Designing a helical minibinder for mycobacterial single-stranded DNA-binding protein

The site on this Mycobacterium single-stranded DNA-binding protein mixes nonpolar and aromatic side chains with acidic residues and exposed backbone, spread across strands, loops and a helix. A binder has to cover the greasy patches while satisfying the polar groups between them. All structures and binding outcomes here were computed, with no experimental affinity data behind them.

Target sequence: MSLPVLSGRGFLLSEGVELQVSDRTGVSYARLPLSFRNNHKNDAGEWEFDREIRVDATVFGPLAEYLADNVTGRQDLWVSGEPYMEEYEGKTYVRLNVLAAAPVGKPRAKAAAGSNGKSGKRFPF

Starting binder: SPEELIARLEREIAIVERQMRRAIKALGELAEPGDDEEAFERAKQHLIRLNRRGQDLIRRLVAAKQ

A model of the two together, with the target as the first chain:
């Protein structure tokens, strides 16, 4: 028996991925603060969600190195991993041991540049 | 010898790293699973297998260096 696998498209809440290295073992790793939402359109055609799960995912080794090199801001990541819960200082956290991850890539998708600081509605955040 | 084992593990890790870079890119290009769900599932499983192998090799390398 093994833990179930959670797979889905999540949104990285950090500004990119910071690679860390264990001083004791030299193993690379990174933390991925992720948000998953059940986005859907309502009857008015507007995007909304009614459920969100936030997980603190951990990735190791070459996968962590790839993400640190290639993910430079907040963006969608497809992930698959083994979820578990951890209690720390009276709070419950959902953790994810990442088995696979990739930036959501649309080969030609481009961010709109030239924002003048006006806020727009952003979903899923 | 321990040195030969370490060198062999390091070469295997480098091979897995190269394979993983290609697999991650392929999976990211398929991250919208609307058109070919079977290809997406295969790419996912391929990357999972590579990641597991890479982590195992790294654990063995760390042990060999102790």
């Amino acid at each position: 028996m093994s833990l179930p696998v959670l797979s889905g498209r999540g949104f990285l809440l950090s500004e990119g991925v910071e690679l860390q290295v264990s001083d004791r073992t030299g193993v690379s790793y990174a933390r991925l603060p992720l948000s998953f939402r059940n986005n859907h359109k309502n009857d008015a055609g507007e995007w909304e969600f009614d459920r969100e799960i936030r997980v603190d995912a951990t990735v190791f080794g070459p996968l962590a190195e790839y993400l640190a090199d290639n993910v430079t801001g907040r963006q969608d990541l497809w992930v698959s991993g083994e979820p578990y819960m951890e209690e720390y200082e009276g709070k419950t956290y959902v953790r994810l041991n990442v088995l696979a991850a990739a930036p959501v890539g649309k080969p030609r998708a481009k961010a709109a540049a030239g924002s003048n600081g006006k806020s727009g509605k952003r979903f899923p955040f | 010898s321990p040195e030969e084992l370490i060198a062999r593990l390091e070469r295997e890790i480098a091979i897995v790293e190269r394979q993983m870079r290609r697999a991650i890119k392929a999976l990211g290009e398929l991250a919208e699973p609307g058109d070919d769900e079977e290809a997406f599932e295969r790419a996912k499983q391929h990357l999972i297998r590579l990641n597991r192998r890479g982590q195992d090799l790294i654990r063995r390398l760390v042990a060999a260096k102790q």

The starting design had two helices joined by a loop. The first lay against target Pro62, Leu63, Tyr66 and Ala102, while the second reached target Trp78, Leu99, Ala100 and Val27. Every mutation was made in the binder, and each mutant was compared with the working design, the best one up to that point.

Glu32→Tyr replaced a loop residue that had no lasting contact with the target. This mutant was predicted to bind far more tightly and became the working design. The binder shifted, and Tyr32 lay against target Val104 and Gly105, probably offering that loop a broad surface that glutamate could not.

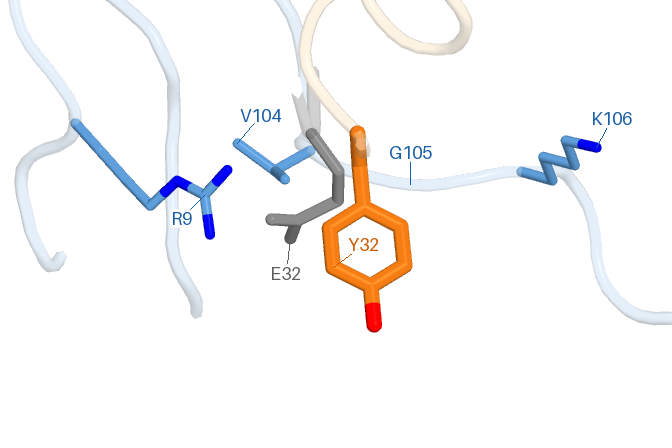
Glu32→Tyr beside target Arg9, Val104, Gly105 and Lys106, with the old side chain gray, the new one orange and target residues blue. In every panel, a dashed line is a polar contact in that particular model; the text goes by what most predictions agree on, which may be fewer bonds.

Lys44→Asp changed a second-helix residue that rested on target Trp78. The prediction was poorer binding. Asp44 hydrogen-bonded to target Ser80 but left the tryptophan, suggesting that lysine's long chain against the ring was worth more than the new bond.

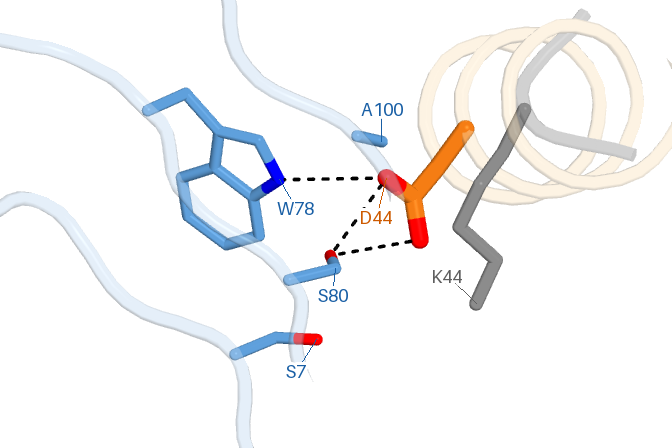
Lys44→Asp with target Ser7, Trp78, Ser80 and Ala100.

Gln45→Arg altered a second-helix position with no steady target partner. It neither helped nor hurt modelled binding and was not kept. Arginine found no partner either.

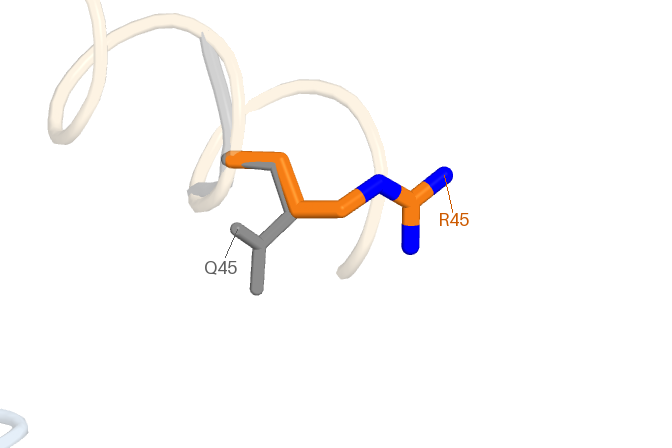
Gln45→Arg, with the old binder overlaid on the new pose and no target residue close enough to draw.

Glu17→Asp and Val62→Ser came together, changing a first-helix acid near target Glu65 and a second-helix valine touching target Thr25. The pair left predicted binding about the same and was set aside. Asp17 preserved the like-charge pairing, while Ser62 only grazed target Thr25 and Gly26.

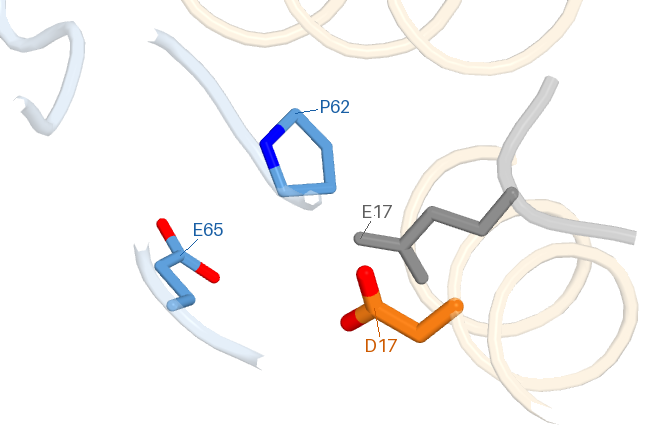
Glu17→Asp with target Pro62 and Glu65.

Ile24→Phe enlarged a first-helix residue nestled against target Leu63, Tyr66 and Ala102. Predicted affinity fell sharply. No reliable binding arrangement emerged, so crowding by the ring was only a possible explanation.

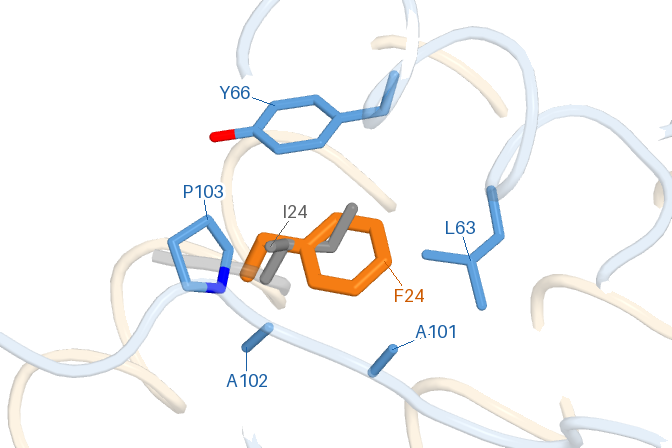
Ile24→Phe, overlaid on the earlier design's pose, with target Leu63, Tyr66, Ala101, Ala102 and Pro103.

Glu17→Phe removed the acid near target Glu65, and Gly54→Ala replaced a second-helix glycine that brushed target Pro62. The modelled interaction was favored, and both mutations entered the working design. In a shifted pose, Phe17 covered target Val27 and Pro62, and binder Arg21 formed a salt bridge with target Glu65. Ala54 made no steady contact. Trading repulsion for nonpolar contact plausibly helped, as might alanine's preference for helices, but neither mutation was tested alone.

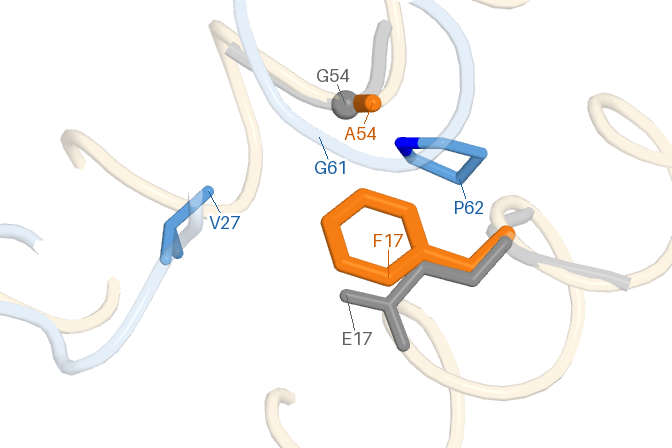
Glu17→Phe and Gly54→Ala near target Val27, Gly61 and Pro62, with the old binder overlaid on the new pose.

Gly28→Glu and Gln55→Glu added acids where the binder had skimmed target Tyr66 and hydrogen-bonded to target Asn97, respectively. This mutant was expected to bind far less tightly. It sat differently, with Glu28 against target Ser7 and Glu55 against target Pro62. Either the added bulk and charge or the lost hydrogen bond could have been responsible.

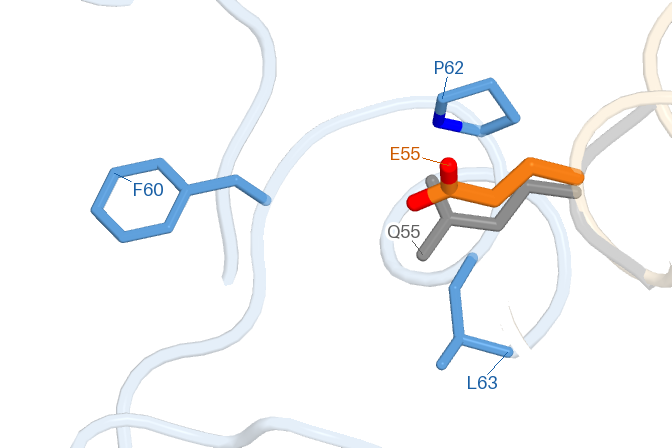
Gln55→Glu near target Phe60, Pro62 and Leu63, with the old binder overlaid on the new pose.

Lys44→Asp was tried in the current working design, where the lysine only lightly touched target Ser7, Ser80 and Ala100. The computed result was much poorer binding. The binder adopted another pose, and Asp44 had no steady partner. Since lysine had not been resting on target Trp78 here, that contact could not be the whole story; the charge reversal may have mattered in both mutants.

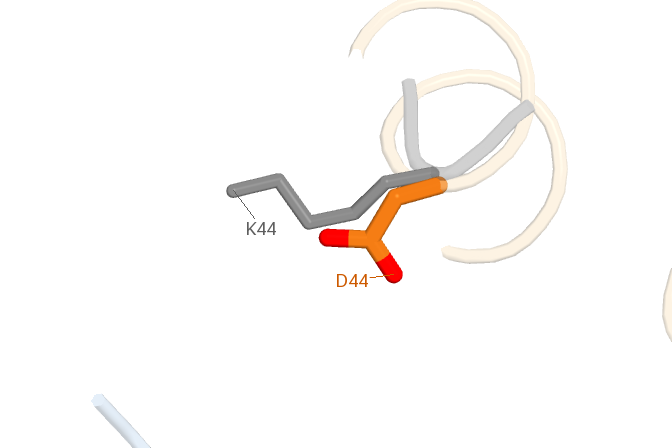
Lys44→Asp, with the old binder overlaid on the new pose and no target residue within drawing range.

Leu47→Tyr enlarged a second-helix residue seated on target Ala100. It badly hurt predicted binding. Tyr47 reached target Leu63, Leu99 and Ala100 and hydrogen-bonded to the Leu63 backbone, but binder Ile24 lost target Pro62 and binder Arg52 lost its bond to target Leu3. The ring seemed to gain contacts at its neighbors' expense.

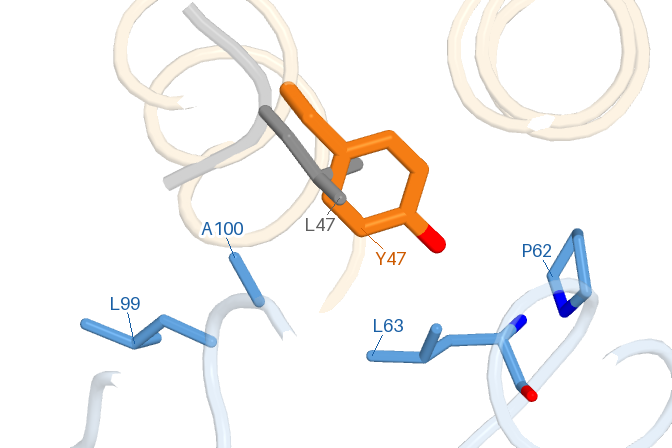
Leu47→Tyr with target Pro62, Leu63, Leu99 and Ala100.

Arg52→Lys and Ile58→Leu were paired in the second helix. The arginine had a salt bridge with target Glu82, a hydrogen bond to the target's Leu3 backbone and contact with target Leu99; the isoleucine rested on target Val27. The changes made the binder far worse in the prediction. Lys52 and Leu58 kept only glancing contact with Leu99 and Val27, and the pose moved. Lysine preserves charge but lacks arginine's array of hydrogen-bond donors, and leucine branches differently from isoleucine, so either could have contributed.

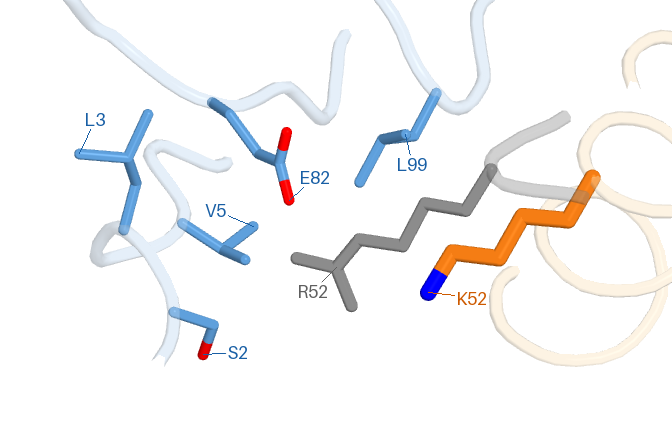
Arg52→Lys with target Ser2, Leu3, Val5, Glu82 and Leu99.

Ile48→Tyr and Gln55→Ser changed second-helix residues that touched target Leu99 and hydrogen-bonded to target Asn97, respectively. Expected affinity dropped steeply. In the shifted complex, Tyr48 had no steady contact, Ser55 lay against target Pro62, and binder Arg52 lost target Leu3 and Leu99. Tyrosine may have been too large, serine too short, or both.

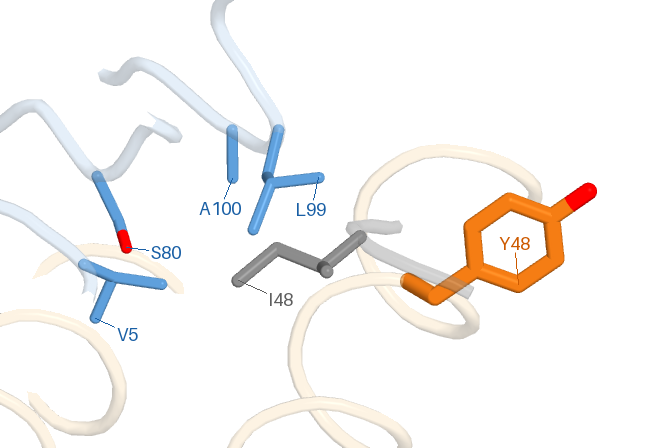
Ile48→Tyr with target Val5, Ser80, Leu99 and Ala100.

Ile48→Val trimmed one carbon from the side chain on target Leu99. Interaction with the target was predicted to be favored, and this mutant became the working design. Val48 kept the same partner, so the contacts did not explain the gain, though a preference for less bulk would also fit the tyrosine mutant.

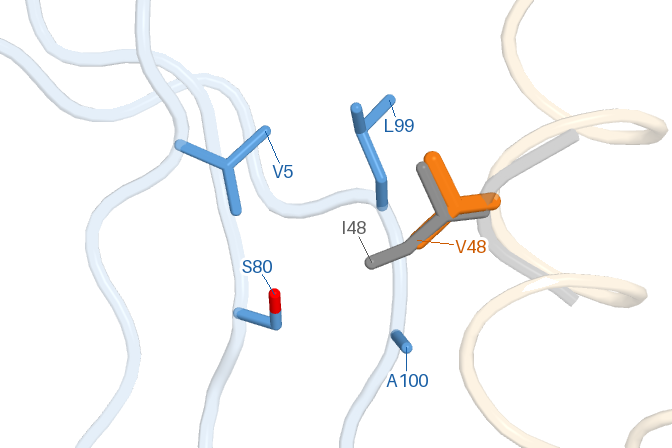
Ile48→Val with target Val5, Ser80, Leu99 and Ala100.

Glu29→Gly and Tyr32→Lys were combined. The first-helix glutamate had no steady partner, while the tyrosine now lay on target Trp78 and shared a backbone hydrogen bond with target Gly105. The mutant was modelled to bind less tightly. Neither new residue held a target contact. Losing the ring fitted the earlier Glu32→Tyr result, although glycine may also have loosened the helix.

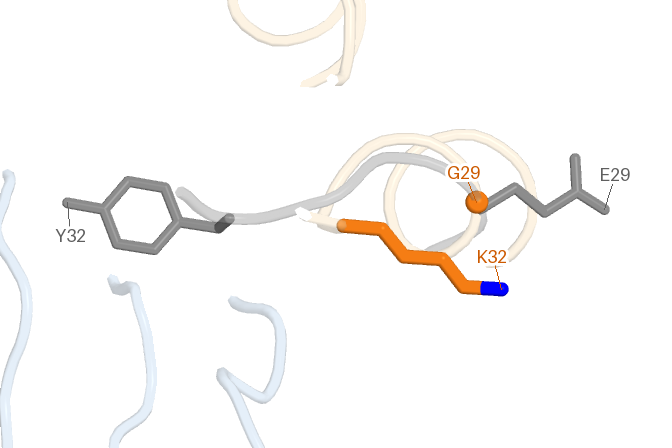
Glu29→Gly and Tyr32→Lys, with the old binder overlaid on the new pose and no target residue near enough to show.

Gly28→Pro changed the glycine that skimmed target Tyr66, late in the first helix. The predicted result was poorer binding. Pro28 met target Ala102, but binder Phe17 lost target Val27, binder Lys44 lost target Trp78, and the bond from binder Tyr32 to target Gly105 disappeared. As with glutamate, anything larger than glycine may have been hard to accommodate.

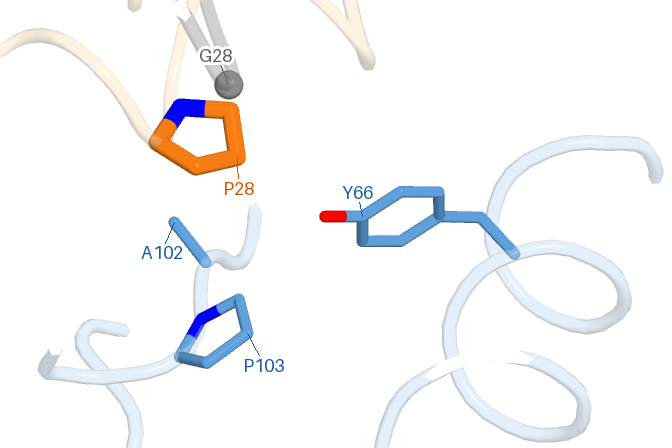
Gly28→Pro with target Tyr66, Ala102 and Pro103.

Met20→Tyr and Phe40→Ser replaced a first-helix contact with target Pro62 and a second-helix contact with target Trp78. Together they severely hurt computed binding. No dependable pose was found, and the effects of adding one ring and removing another could not be separated.

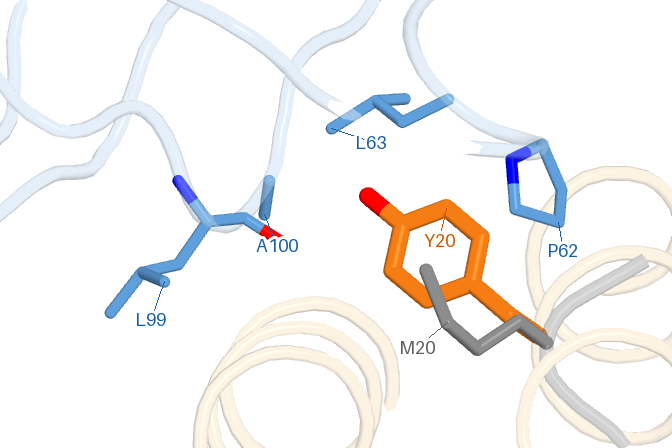
Met20→Tyr, overlaid on the earlier design's pose, with target Pro62, Leu63, Leu99 and Ala100.

Ile24→Phe was revisited, with the isoleucine now touching target Pro62, Leu63 and Tyr66. It made the binder far worse by prediction. Phe24 touched the same residues, leaving the loss unexplained by contacts, although both attempts suggested a poor fit for the ring.

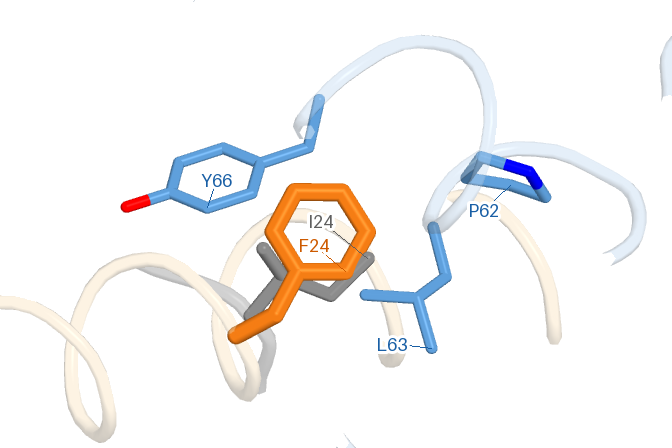
Ile24→Phe with target Pro62, Leu63 and Tyr66.

Phe40→Ile changed the aromatic residue on target Trp78. Predicted affinity fell. Ile40 made no steady contact, and binder Tyr32 and Lys44 also left the tryptophan, with Tyr32 moving against target Gly105 and Lys106. Phenylalanine apparently held this cluster together in a way that a smaller nonpolar residue could not.

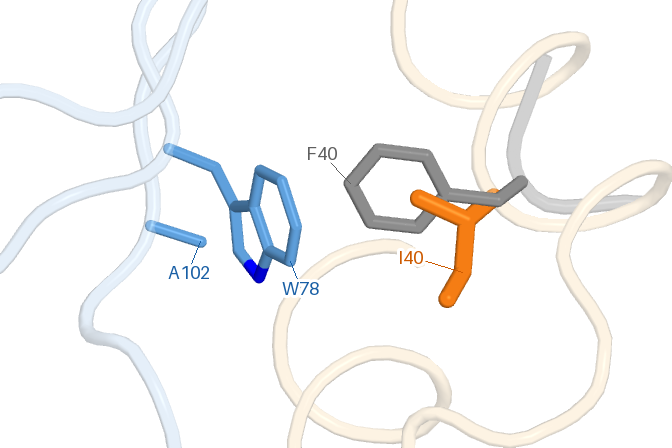
Phe40→Ile with target Trp78 and Ala102.

The best design overall carried Glu17→Phe, Glu32→Tyr, Ile48→Val and Gly54→Ala. It was predicted to bind far better than the start, with a confidently modelled interface.

Final binder: SPEELIARLEREIAIVFRQMRRAIKALGELAYPGDDEEAFERAKQHLVRLNRRAQDLIRRLVAAKQ

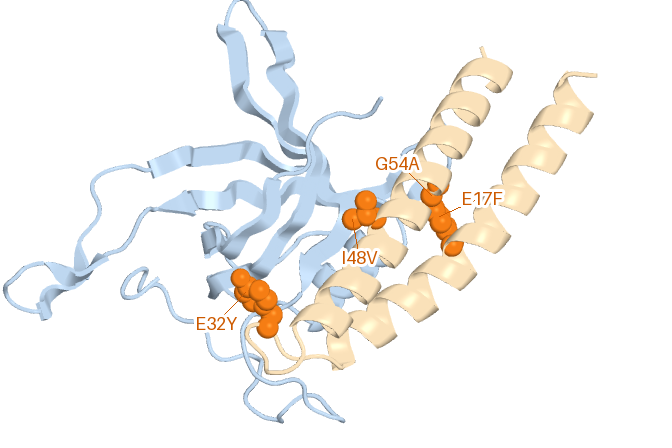
The final complex, with the target pale blue, the binder pale orange and the side chains that differ from the start as orange spheres.

The predictions favored nonpolar cover for two target patches. Around target Pro62, Leu63 and Tyr66, the binder used Phe17, Met20 and Ile24, with Phe17 and Ile58 also touching target Val27 and Arg21 pairing with target Glu65. Around target Trp78, the preference was for aromatics at binder positions 32 and 40, alongside Lys44. Between the patches, compact aliphatic residues were favored, with Leu47 on target Ala100 and Val48 on target Leu99. Nearby, binder Asn51 bonded to the target's Leu99 backbone, Arg52 to target Glu82 and Gln55 to target Asn97, though none of these was mutated alone.

The predictions argued against large rings at binder positions 24 and 47, aspartate at 44, proline at 28 and loss of the ring at 40. Evidence against tyrosine at 20 or 48, glutamate at 28, and replacing Arg52, Gln55 or Ile58 came only from paired mutations. Position 45 tolerated arginine. Overall, the models favored a close fit that preserved neighboring contacts over simply adding more of them.